Nanobody variants against L-rhamnose mutarotase

The target is L-rhamnose mutarotase from Staphylococcaceae.

Target sequence: MNKIANVMYVKKGCYEEYKKRHDLIWPEMKEMLKNHGVSNYHIYLNEKNGELFTVLDIENQSLYSEIANHKICQEWWDYMADIMYVNSDNSPKYQLLKEVFFLE

Starting nanobody, numbered sequentially along the chain: QVQLVESGGGLVQAEGSLRLSCLVSGDLFSEATLGWYRQAPGKQREFVARISVLGTIKYADSVRGRFTISKDNSKKTLYLQMGSLQPEDTAVYYCRLLGRGAYWGQGTQVTVSS

Folding the sequences together gives this model.
């Protein structure tokens, strides 16, 4: 199990809507994530500026990399795109974060 | 149970117009991104138009300026007004709902004769 962290960005005024959509995450989307080795997926919002800090466990990078090509993931992006900052293909703009400390 | 029922397809001459409707049963209409896709014989299903939860509208380049997507919240109906139709617009048109789930309609045939 590897741990990864990213930051993504939700638009101002859309913080409650972001939480609502994830509280009602599609069962097919949830199952796809689990089948690709994702677990312990946390998203934290900085309400000052709309930063969304994600922390998750992945089984391996190969499975994780396949998620972006899955149709249900791309449809989730299409659904979320009006409240997030996104690339031209509606994937979320993101920045990979470096782990600087771990305490067991 | 959510159902999406398309109507308004049919046979039309080139340069003609049609209006497609998609009636959404159930309570998911108002919190959904709604759209139209189409599939011509022997081709993959392709995006046509979308209206997001917040009202942002997007069109495929091939239909921009000729097609207009709209919705009526009180009737729980999504529309596609198609103008200046050409034979290459011939396809089955599908309604798409993305919200508290992802759903397809059964499709309605549009045939544009030359």
């Amino acid at each position: 199990m590897n741990k990864i962290a990213n930051v993504m960005y939700v638009k101002k005024g859309c913080y409650e809507e972001y939480k609502k959509r994830h509280d009602l995450i599609w069962p097919e989307m949830k199952e796809m994530l689990k089948n690709h080795g994702v677990s312990n997926y946390h998203i934290y919002l900085n309400e000052k500026n709309g930063e969304l800090f994600t922390v998750l466990d992945i089984e391996n990078q190969s499975l994780y990399s396949e998620i972006a090509n899955h149709k249900i993931c791309q449809e989730w992006w299409d659904y979320m795109a009006d409240i997030m900052y996104v690339n031209s293909d509606n994937s979320p703009k993101y920045q990979l974060l470096k782990e600087v400390f771990f305490l067991e | 149970q959510v159902q999406l029922v398309e109507s308004g397809g049919g046979l039309v001459q080139a340069e003609g117009s049609l209006r497609l409707s998609c009636l959404v049963s159930g309570d998911l209409f108002s919190e959904a991104t709604l759209g139209w896709y189409r599939q011509a014989p022997g081709k993959q299903r392709e995006f046509v138009a979308r209206i997001s939860v917040l009202g942002t509208i997007k069109y495929a380049d091939s239909v921009r300026g000729r097609f207009t997507i709209s919705k009526d919240n009180s009737k729980k109906t999504l529309y596609l007004q198609m103008g200046s139709l050409q034979p290459e617009d011939t396809a089955v048109y599908y309604c798409r709902l993305l919200g508290r789930g992802a759903y397809w309609g059964q499709g309605t045939q549009v045939t544009v004769s030359s």

All structures and effects described here come from computation, and none is measured experimentally.

The first variant combines L54R in CDR2 with L98F and G99N in CDR3. In the starting nanobody, Leu54 lies against the target's Asp82 and Ile83 and makes a backbone hydrogen bond to Asp82. Leu98 rests on the target's Trp26 and Tyr79, and the Gly99 backbone bonds to Trp26. Predicted affinity decreases sharply. The variant cannot be placed reliably on the target, and with two loops altered, no single mutation can be blamed.

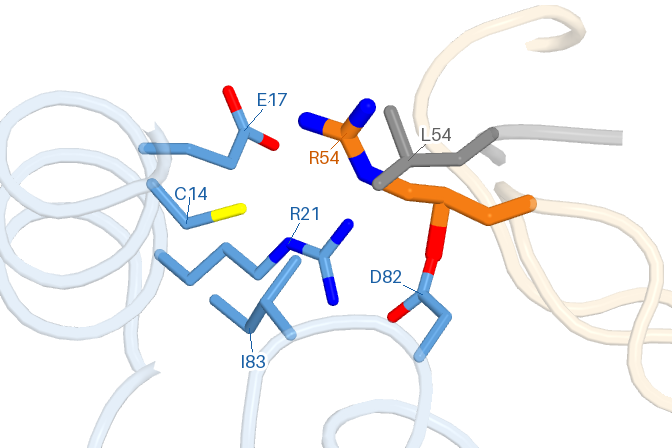
L54R near the target's Glu17, Arg21, Asp82 and Ile83, with the old side chain in gray, the new one in orange and target residues in blue. The close-ups each come from a single predicted structure, whose polar contacts are dashed; only those that persist from model to model count as bonds in the text.

V53P changes a CDR2 valine whose backbone hydrogen-bonds to the target's Asp82. The mutation is predicted to destabilize the complex, and the binding geometry becomes uncertain. Proline has no backbone NH to donate and restricts the shape of a loop, either of which could disturb this contact.

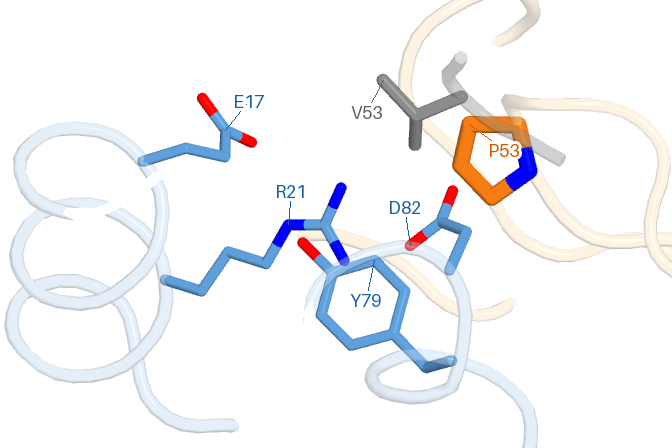
V53P with the target's Glu17, Arg21, Tyr79 and Asp82.

L98I and G99D replace the CDR3 pair that meets the target's Trp26, with Leu98 also touching Tyr79. Together they are predicted to diminish binding greatly. No dependable model of the complex emerges. A carboxylate may be a poor partner for this aromatic patch, although the two mutations are not separated here.

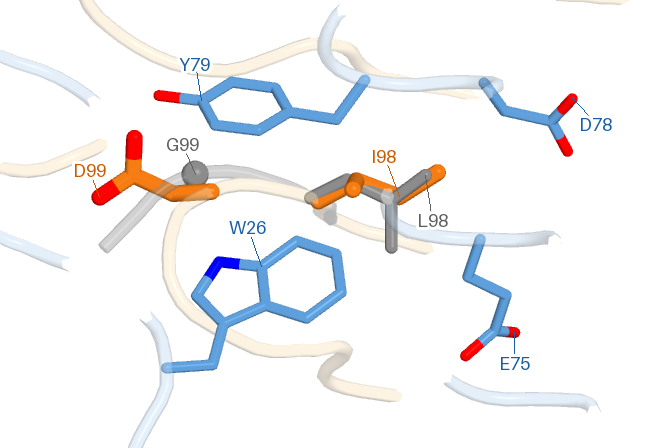
L98I and G99D, overlaid on the earlier design's pose, with the target's Trp26, Glu75, Asp78 and Tyr79.

The next variant carries R50L, G99D and G101R. The nanobody's Arg50, in CDR2, leans on the target's Asp78 and forms a salt bridge with it, while Gly99 bonds to the target's Trp26 and Gly101 grazes that ring. A steep decrease in predicted affinity follows, with no settled placement on the target. Leucine cannot keep the salt bridge, and replacing both glycines may also constrain CDR3.

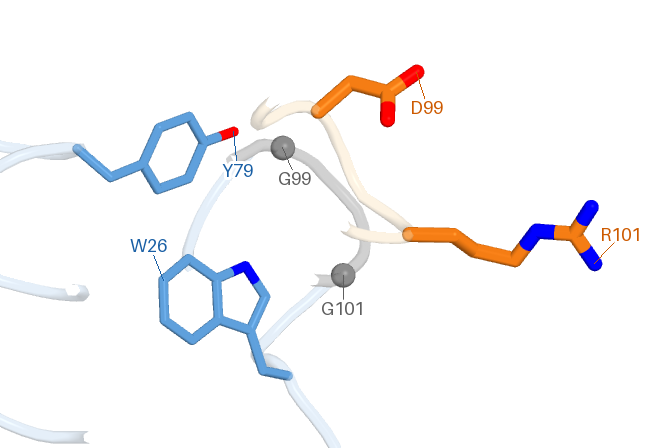
G99D and G101R beside the target's Trp26 and Tyr79.

T33L and K58E alter a CDR1 threonine that only brushes the target's Tyr79 and a CDR2 lysine with no lasting target contact. The pair is predicted to boost binding substantially, and both mutations are carried forward. Leu33 now sits against the target's Asp78 and Tyr79, the nanobody's Val53 also gains contact with Tyr79, and Glu58 just reaches the target's Asn90. Better nonpolar coverage of the tyrosine is a plausible reason, though the charge reversal at position 58 may contribute too.

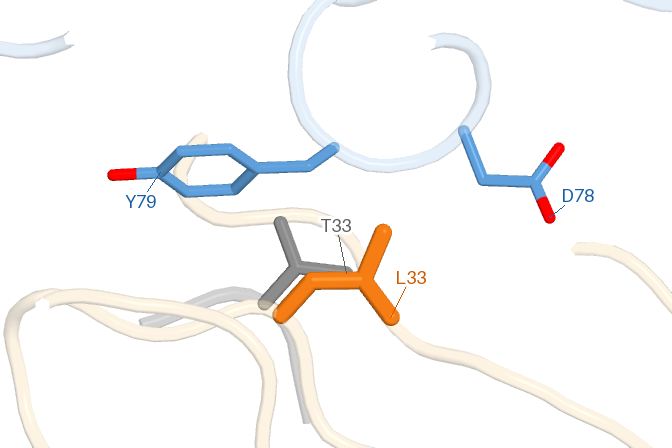
T33L with the target's Asp78 and Tyr79.

In CDR3 of this new best design so far, R100M and G101R replace an arginine resting on the target's Leu24 and the glycine at the edge of its Trp26. The variant is predicted to destabilize the complex strongly. Met100 still meets Leu24 and Arg101 still only skims Trp26, so the contacts do not explain the loss.

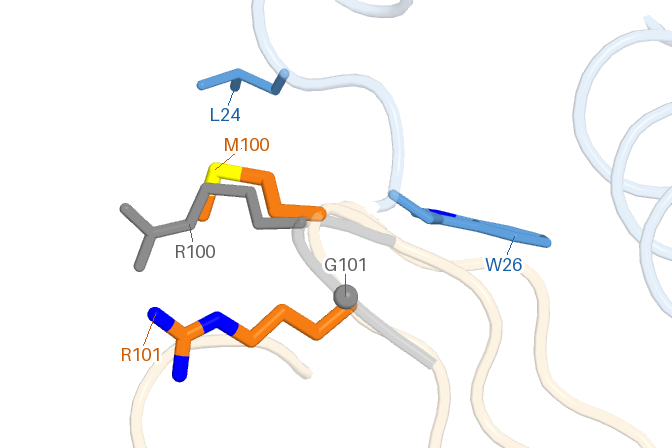
R100M and G101R near the target's Leu24 and Trp26.

L98I, G99F and A102S all fall in CDR3. Leu98 currently touches the target's Trp26, Glu75 and Tyr79, the Gly99 backbone bonds to Trp26, and Ala102 lies against the same tryptophan. Predicted affinity increases, and all three mutations are kept.

The nanobody shifts on the target. Phe99 covers Trp26 and Tyr79, Ile98 contacts Glu75, and Ser102 hydrogen-bonds to Glu75. The nanobody's Leu54 also reaches the target's Glu17, and Arg100 settles on the target's Trp26 and Pro27. In exchange, the nanobody's Glu31 loses a salt bridge to the target's Lys20, Leu33 leaves Tyr79, and Arg50 lies less snugly on Asp78. An aromatic ring probably suits this patch better than the aspartate earlier paired with Ile98, but the credit belongs to the three mutations together.

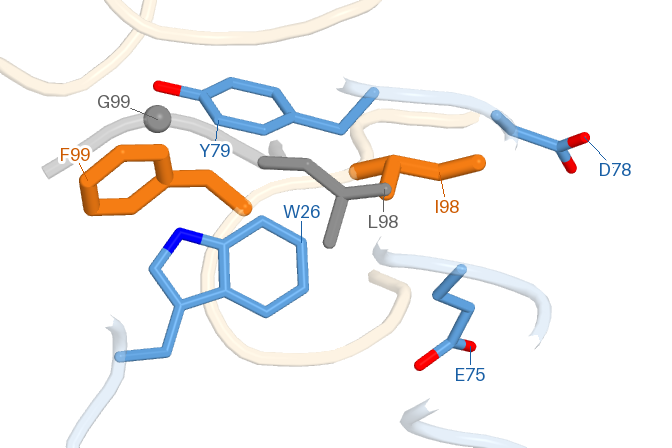
L98I and G99F with the target's Trp26, Glu75, Asp78 and Tyr79.

F99I, R100S and G101I rewrite three consecutive CDR3 residues. Phe99 covers the target's Trp26 and Tyr79. Arg100 runs along the target's Trp26, Pro27 and Glu28, forming a salt bridge with the last, and Gly101 lightly touches its Trp26, Ile72 and Glu75. These mutations are predicted to diminish binding severely, and the complex is no longer modelled with confidence. Losing a ring, a positive charge and a flexible glycine at once offers several possible causes.

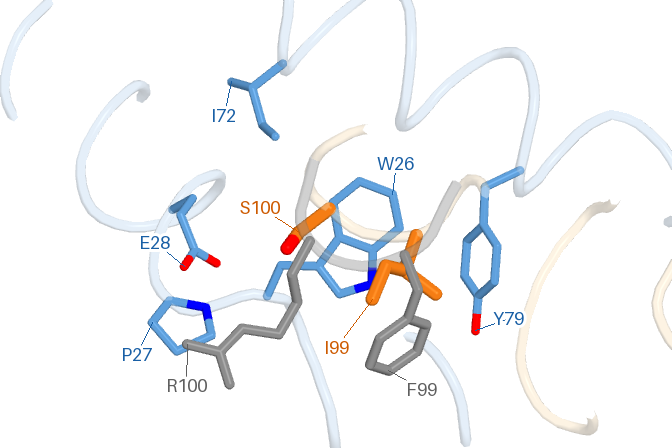
R100S and F99I, overlaid on the earlier design's pose, with the target's Trp26, Pro27, Glu28 and Tyr79.

S52D and T56V change two CDR2 residues facing the target's Asp82. Ser52 sits against it and makes a hydrogen bond, whereas Thr56 is only just in reach. The result is a large decrease in predicted affinity, without a reliable bound arrangement. Asp52 would put a negative charge where a hydroxyl served the target's carboxylate, so repulsion is a likely factor.

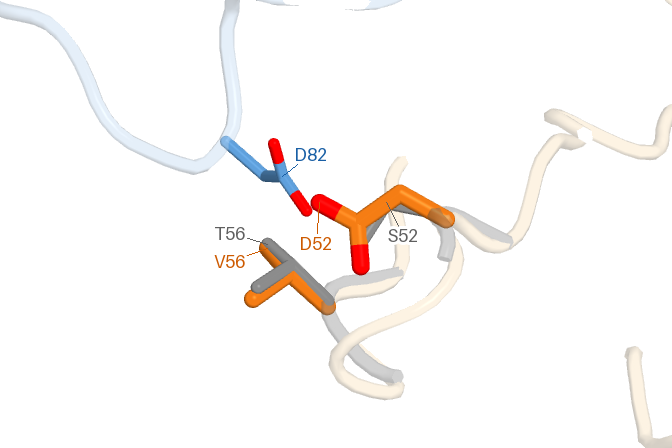
S52D and T56V, overlaid on the earlier design's pose, with the target's Asp82.

G101V adds a side chain to the CDR3 glycine that skirts the target's Trp26, Ile72 and Glu75. This single mutation is predicted to destabilize the complex greatly, leaving the nanobody's position uncertain. Despite its faint contacts, glycine seems to matter here, perhaps because space is tight or the loop needs its backbone freedom. That would also fit the earlier losses in variants with arginine or isoleucine at this position.

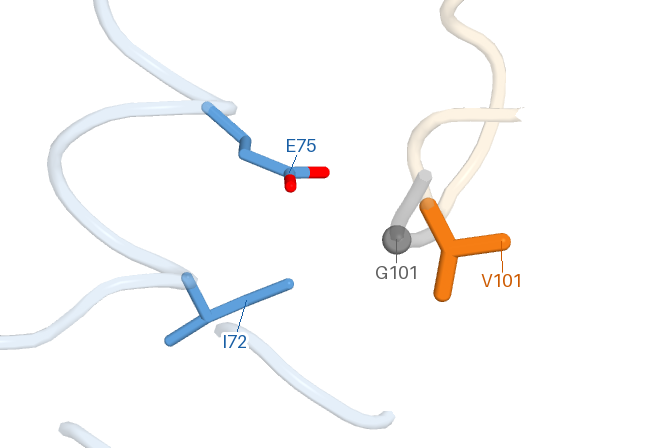
G101V beside the target's Ile72 and Glu75.

R96N replaces the CDR3 arginine that forms a salt bridge with the target's Glu75. Predicted affinity decreases markedly. Asn96 holds no consistent contact with the target. It is shorter and uncharged, and the missing ion pair is the simplest explanation.

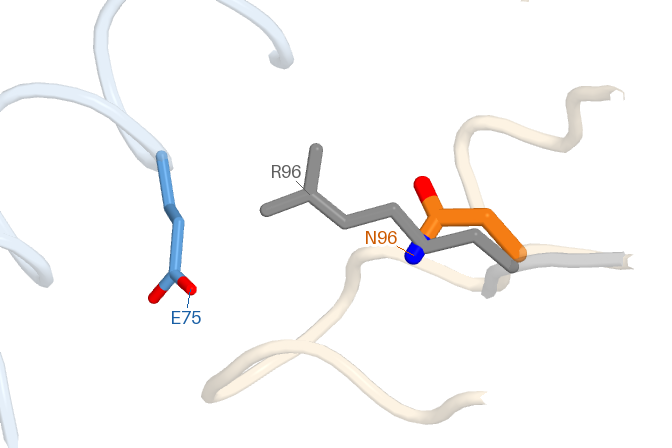
R96N with the target's Glu75.

V53T swaps a methyl for a hydroxyl on the CDR2 valine that now rests against the target's Tyr79. The change is predicted to stabilize the complex, making this the best design so far. Thr53 hydrogen-bonds to the target's Arg21, while the nanobody's Leu33 regains Tyr79 and Thr56 closes onto the target's Asp82. Threonine probably works because it keeps valine's size and branching while offering the arginine a polar partner.

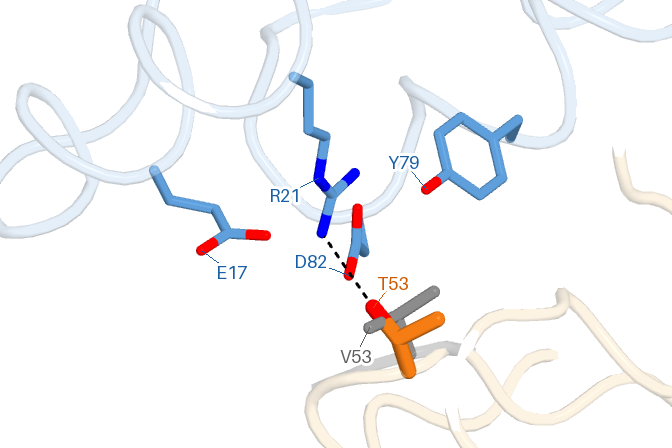
V53T among the target's Glu17, Arg21, Tyr79 and Asp82.

L54R is next made on its own, at a CDR2 leucine that now lies against the target's Glu17. It is predicted to diminish binding. Arg54 contacts the target's Ile83 and comes close to its Arg21. Although acidic residues are nearby, repulsion between the two arginines likely outweighs any attraction to them.

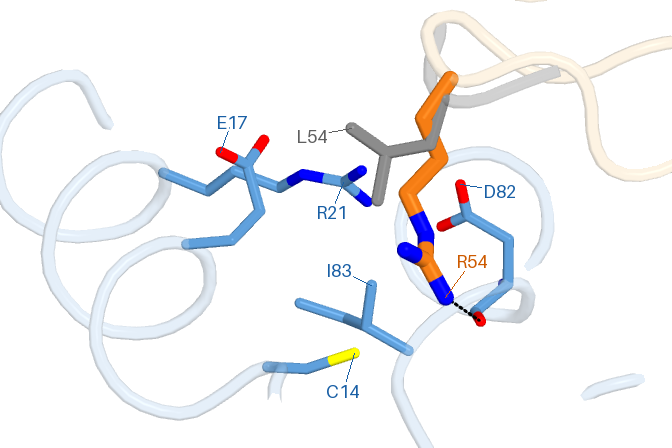
L54R with the target's Glu17, Arg21, Asp82 and Ile83.

R50H and T56K replace, in CDR2, the arginine paired with the target's Asp78 and the threonine resting on its Asp82. This variant is predicted to destabilize the complex considerably. His50 scarcely reaches Asp78, and the salt bridge is gone. Lys56 keeps contact with Asp82 but brings its positive charge near the target's Lys11. Both the lost attraction and the new repulsion could contribute.

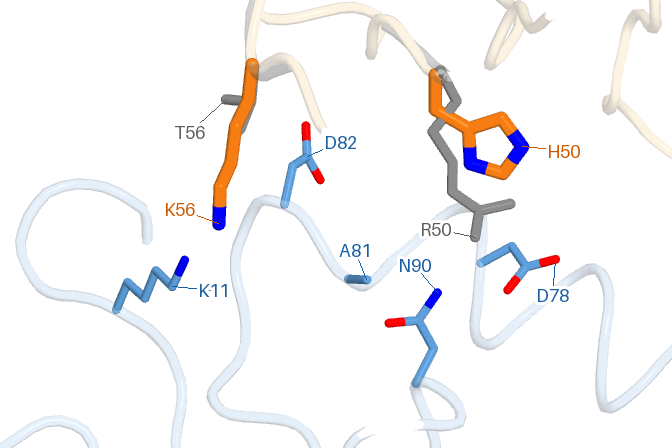
T56K and R50H with the target's Lys11, Asp78 and Asp82.

R96Y and R100F put aromatic rings in place of two CDR3 arginines. Arg96 pairs with the target's Glu75, and Arg100 pairs with its Glu28 while lying along its Trp26 and Pro27. Predicted affinity decreases drastically, and no trustworthy bound structure is obtained. Neither ring can replace a salt bridge, so the loss is consistent with this surface needing positive partners for its glutamates.

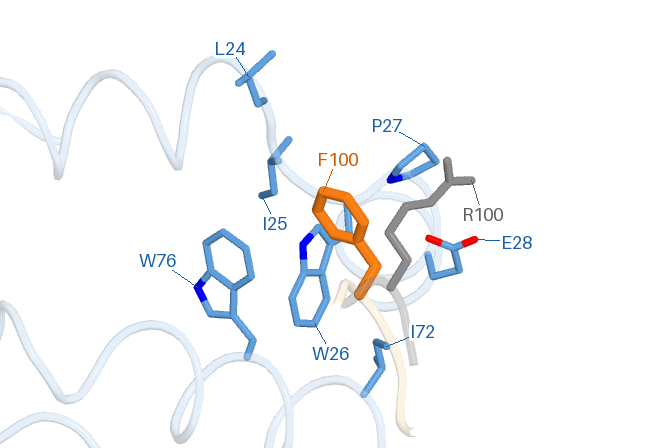
R100F, overlaid on the earlier design's pose, near the target's Trp26, Pro27 and Glu28.

L33W, I98V and G101E span CDR1 and CDR3. Leu33 contacts the target's Asp78 and Tyr79, Ile98 meets its Trp26 and Glu75, and Gly101 grazes its Trp26, Ile72 and Glu75. The combination is predicted to diminish binding by a wide margin.

The nanobody moves, with Trp33 bonding to the Asp78 backbone and touching the target's Asp82, Val98 lying on Asp78, and Glu101 making no stable contact. The nanobody's Arg50 gains contact with Asp82 and Thr53 gains hydrogen bonds to it. However, the Arg50 salt bridge to Asp78 is lost, as are the Ser52 hydrogen bond and Thr56 contact with Asp82. The bulky tryptophan may force the move, though replacing Gly101 could be enough to explain the loss.

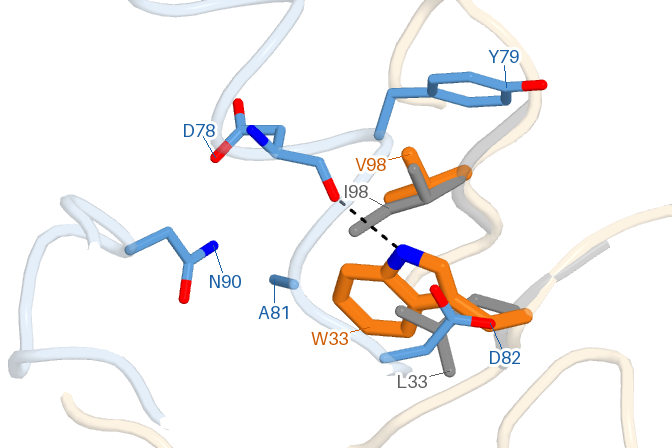
L33W and I98V, with the old nanobody overlaid on the new pose, near the target's Asp78, Tyr79 and Asp82.

T56N changes the CDR2 threonine that leans on the target's Asp82. Predicted affinity is essentially unchanged, and Thr56 is retained. Asn56 keeps the contact and adds a hydrogen bond to Asp82, and the backbone of the nanobody's Glu31 gains one to the target's Tyr79. These bonds may do little more than replace bonds to water.

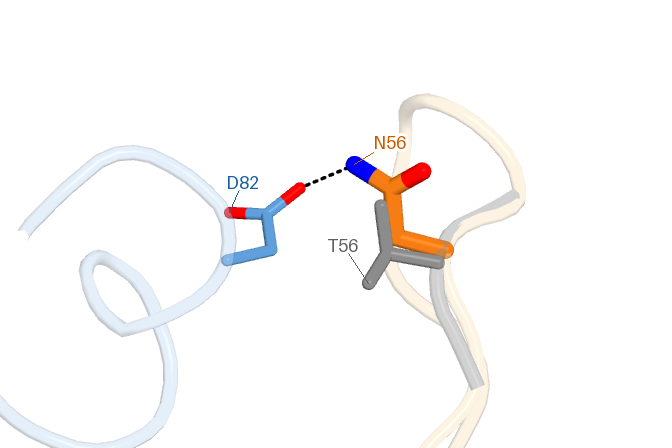
T56N with the target's Asp82.

I98Y enlarges the CDR3 isoleucine that sits against the target's Trp26 and Glu75. The mutation is predicted to destabilize the complex heavily, and the model gives no firm binding position. The site may be too small for a ring, which would also fit the loss in the variant containing Phe98.

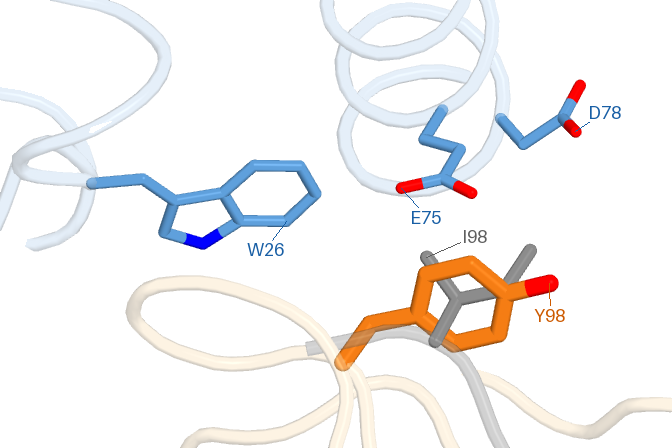
I98Y with the target's Trp26, Glu75 and Asp78.

R50H and F99L replace the CDR2 arginine paired with the target's Asp78 and the CDR3 phenylalanine covering its Trp26 and Tyr79. Predicted affinity decreases steeply, and the placement of the nanobody is unresolved. Histidine probably fails to hold Asp78, as it did before, and leucine offers less flat surface to the two rings. Their separate effects are unknown.

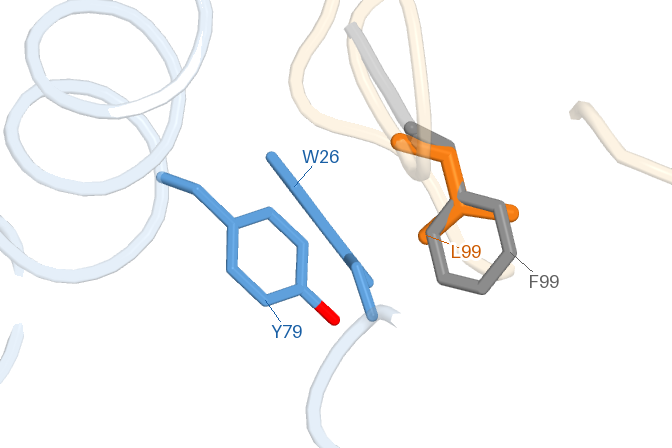
F99L, overlaid on the earlier design's pose, with the target's Trp26 and Tyr79.

The best design overall is the one completed by V53T, carrying T33L, V53T, K58E, L98I, G99F and A102S. Its interface is modelled with confidence, and its predicted affinity is much higher than that of the starting nanobody.

Final sequence: QVQLVESGGGLVQAEGSLRLSCLVSGDLFSEALLGWYRQAPGKQREFVARISTLGTIEYADSVRGRFTISKDNSKKTLYLQMGSLQPEDTAVYYCRLIFRGSYWGQGTQVTVSS

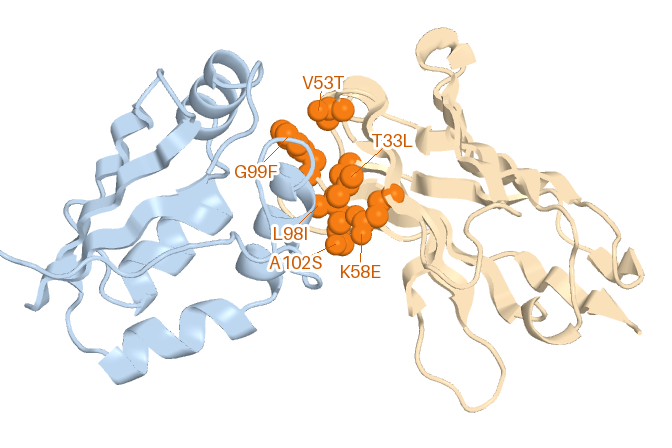
The whole final complex, with the target in pale blue, the nanobody in pale orange and side chains that differ from the start as orange spheres.

Against this target, the predictions favor nonpolar coverage of Trp26 and Tyr79, supplied by the nanobody's Leu33, Ile98 and Phe99, together with arginines facing the surrounding acids. The nanobody's Arg50, Arg96 and Arg100 pair with the target's Asp78, Glu75 and Glu28, respectively. Every variant that replaces one has lower predicted affinity, though only Arg96 is tested alone. Small hydroxyl side chains complete the interface, with the nanobody's Ser52, Thr53 and Ser102 bonding to the target's Asp82, Arg21 and Glu75. Nanobody position 56 accepts either threonine or asparagine.

The predictions favor keeping the nanobody's Gly101 and Leu54, and avoiding proline at 53, a ring at 98 and a positive charge at 54, near the target's Arg21. On weaker evidence from combined mutations, they also argue against aspartate at 52 or 99, tryptophan at 33, and lysine at 56, near the target's Lys11.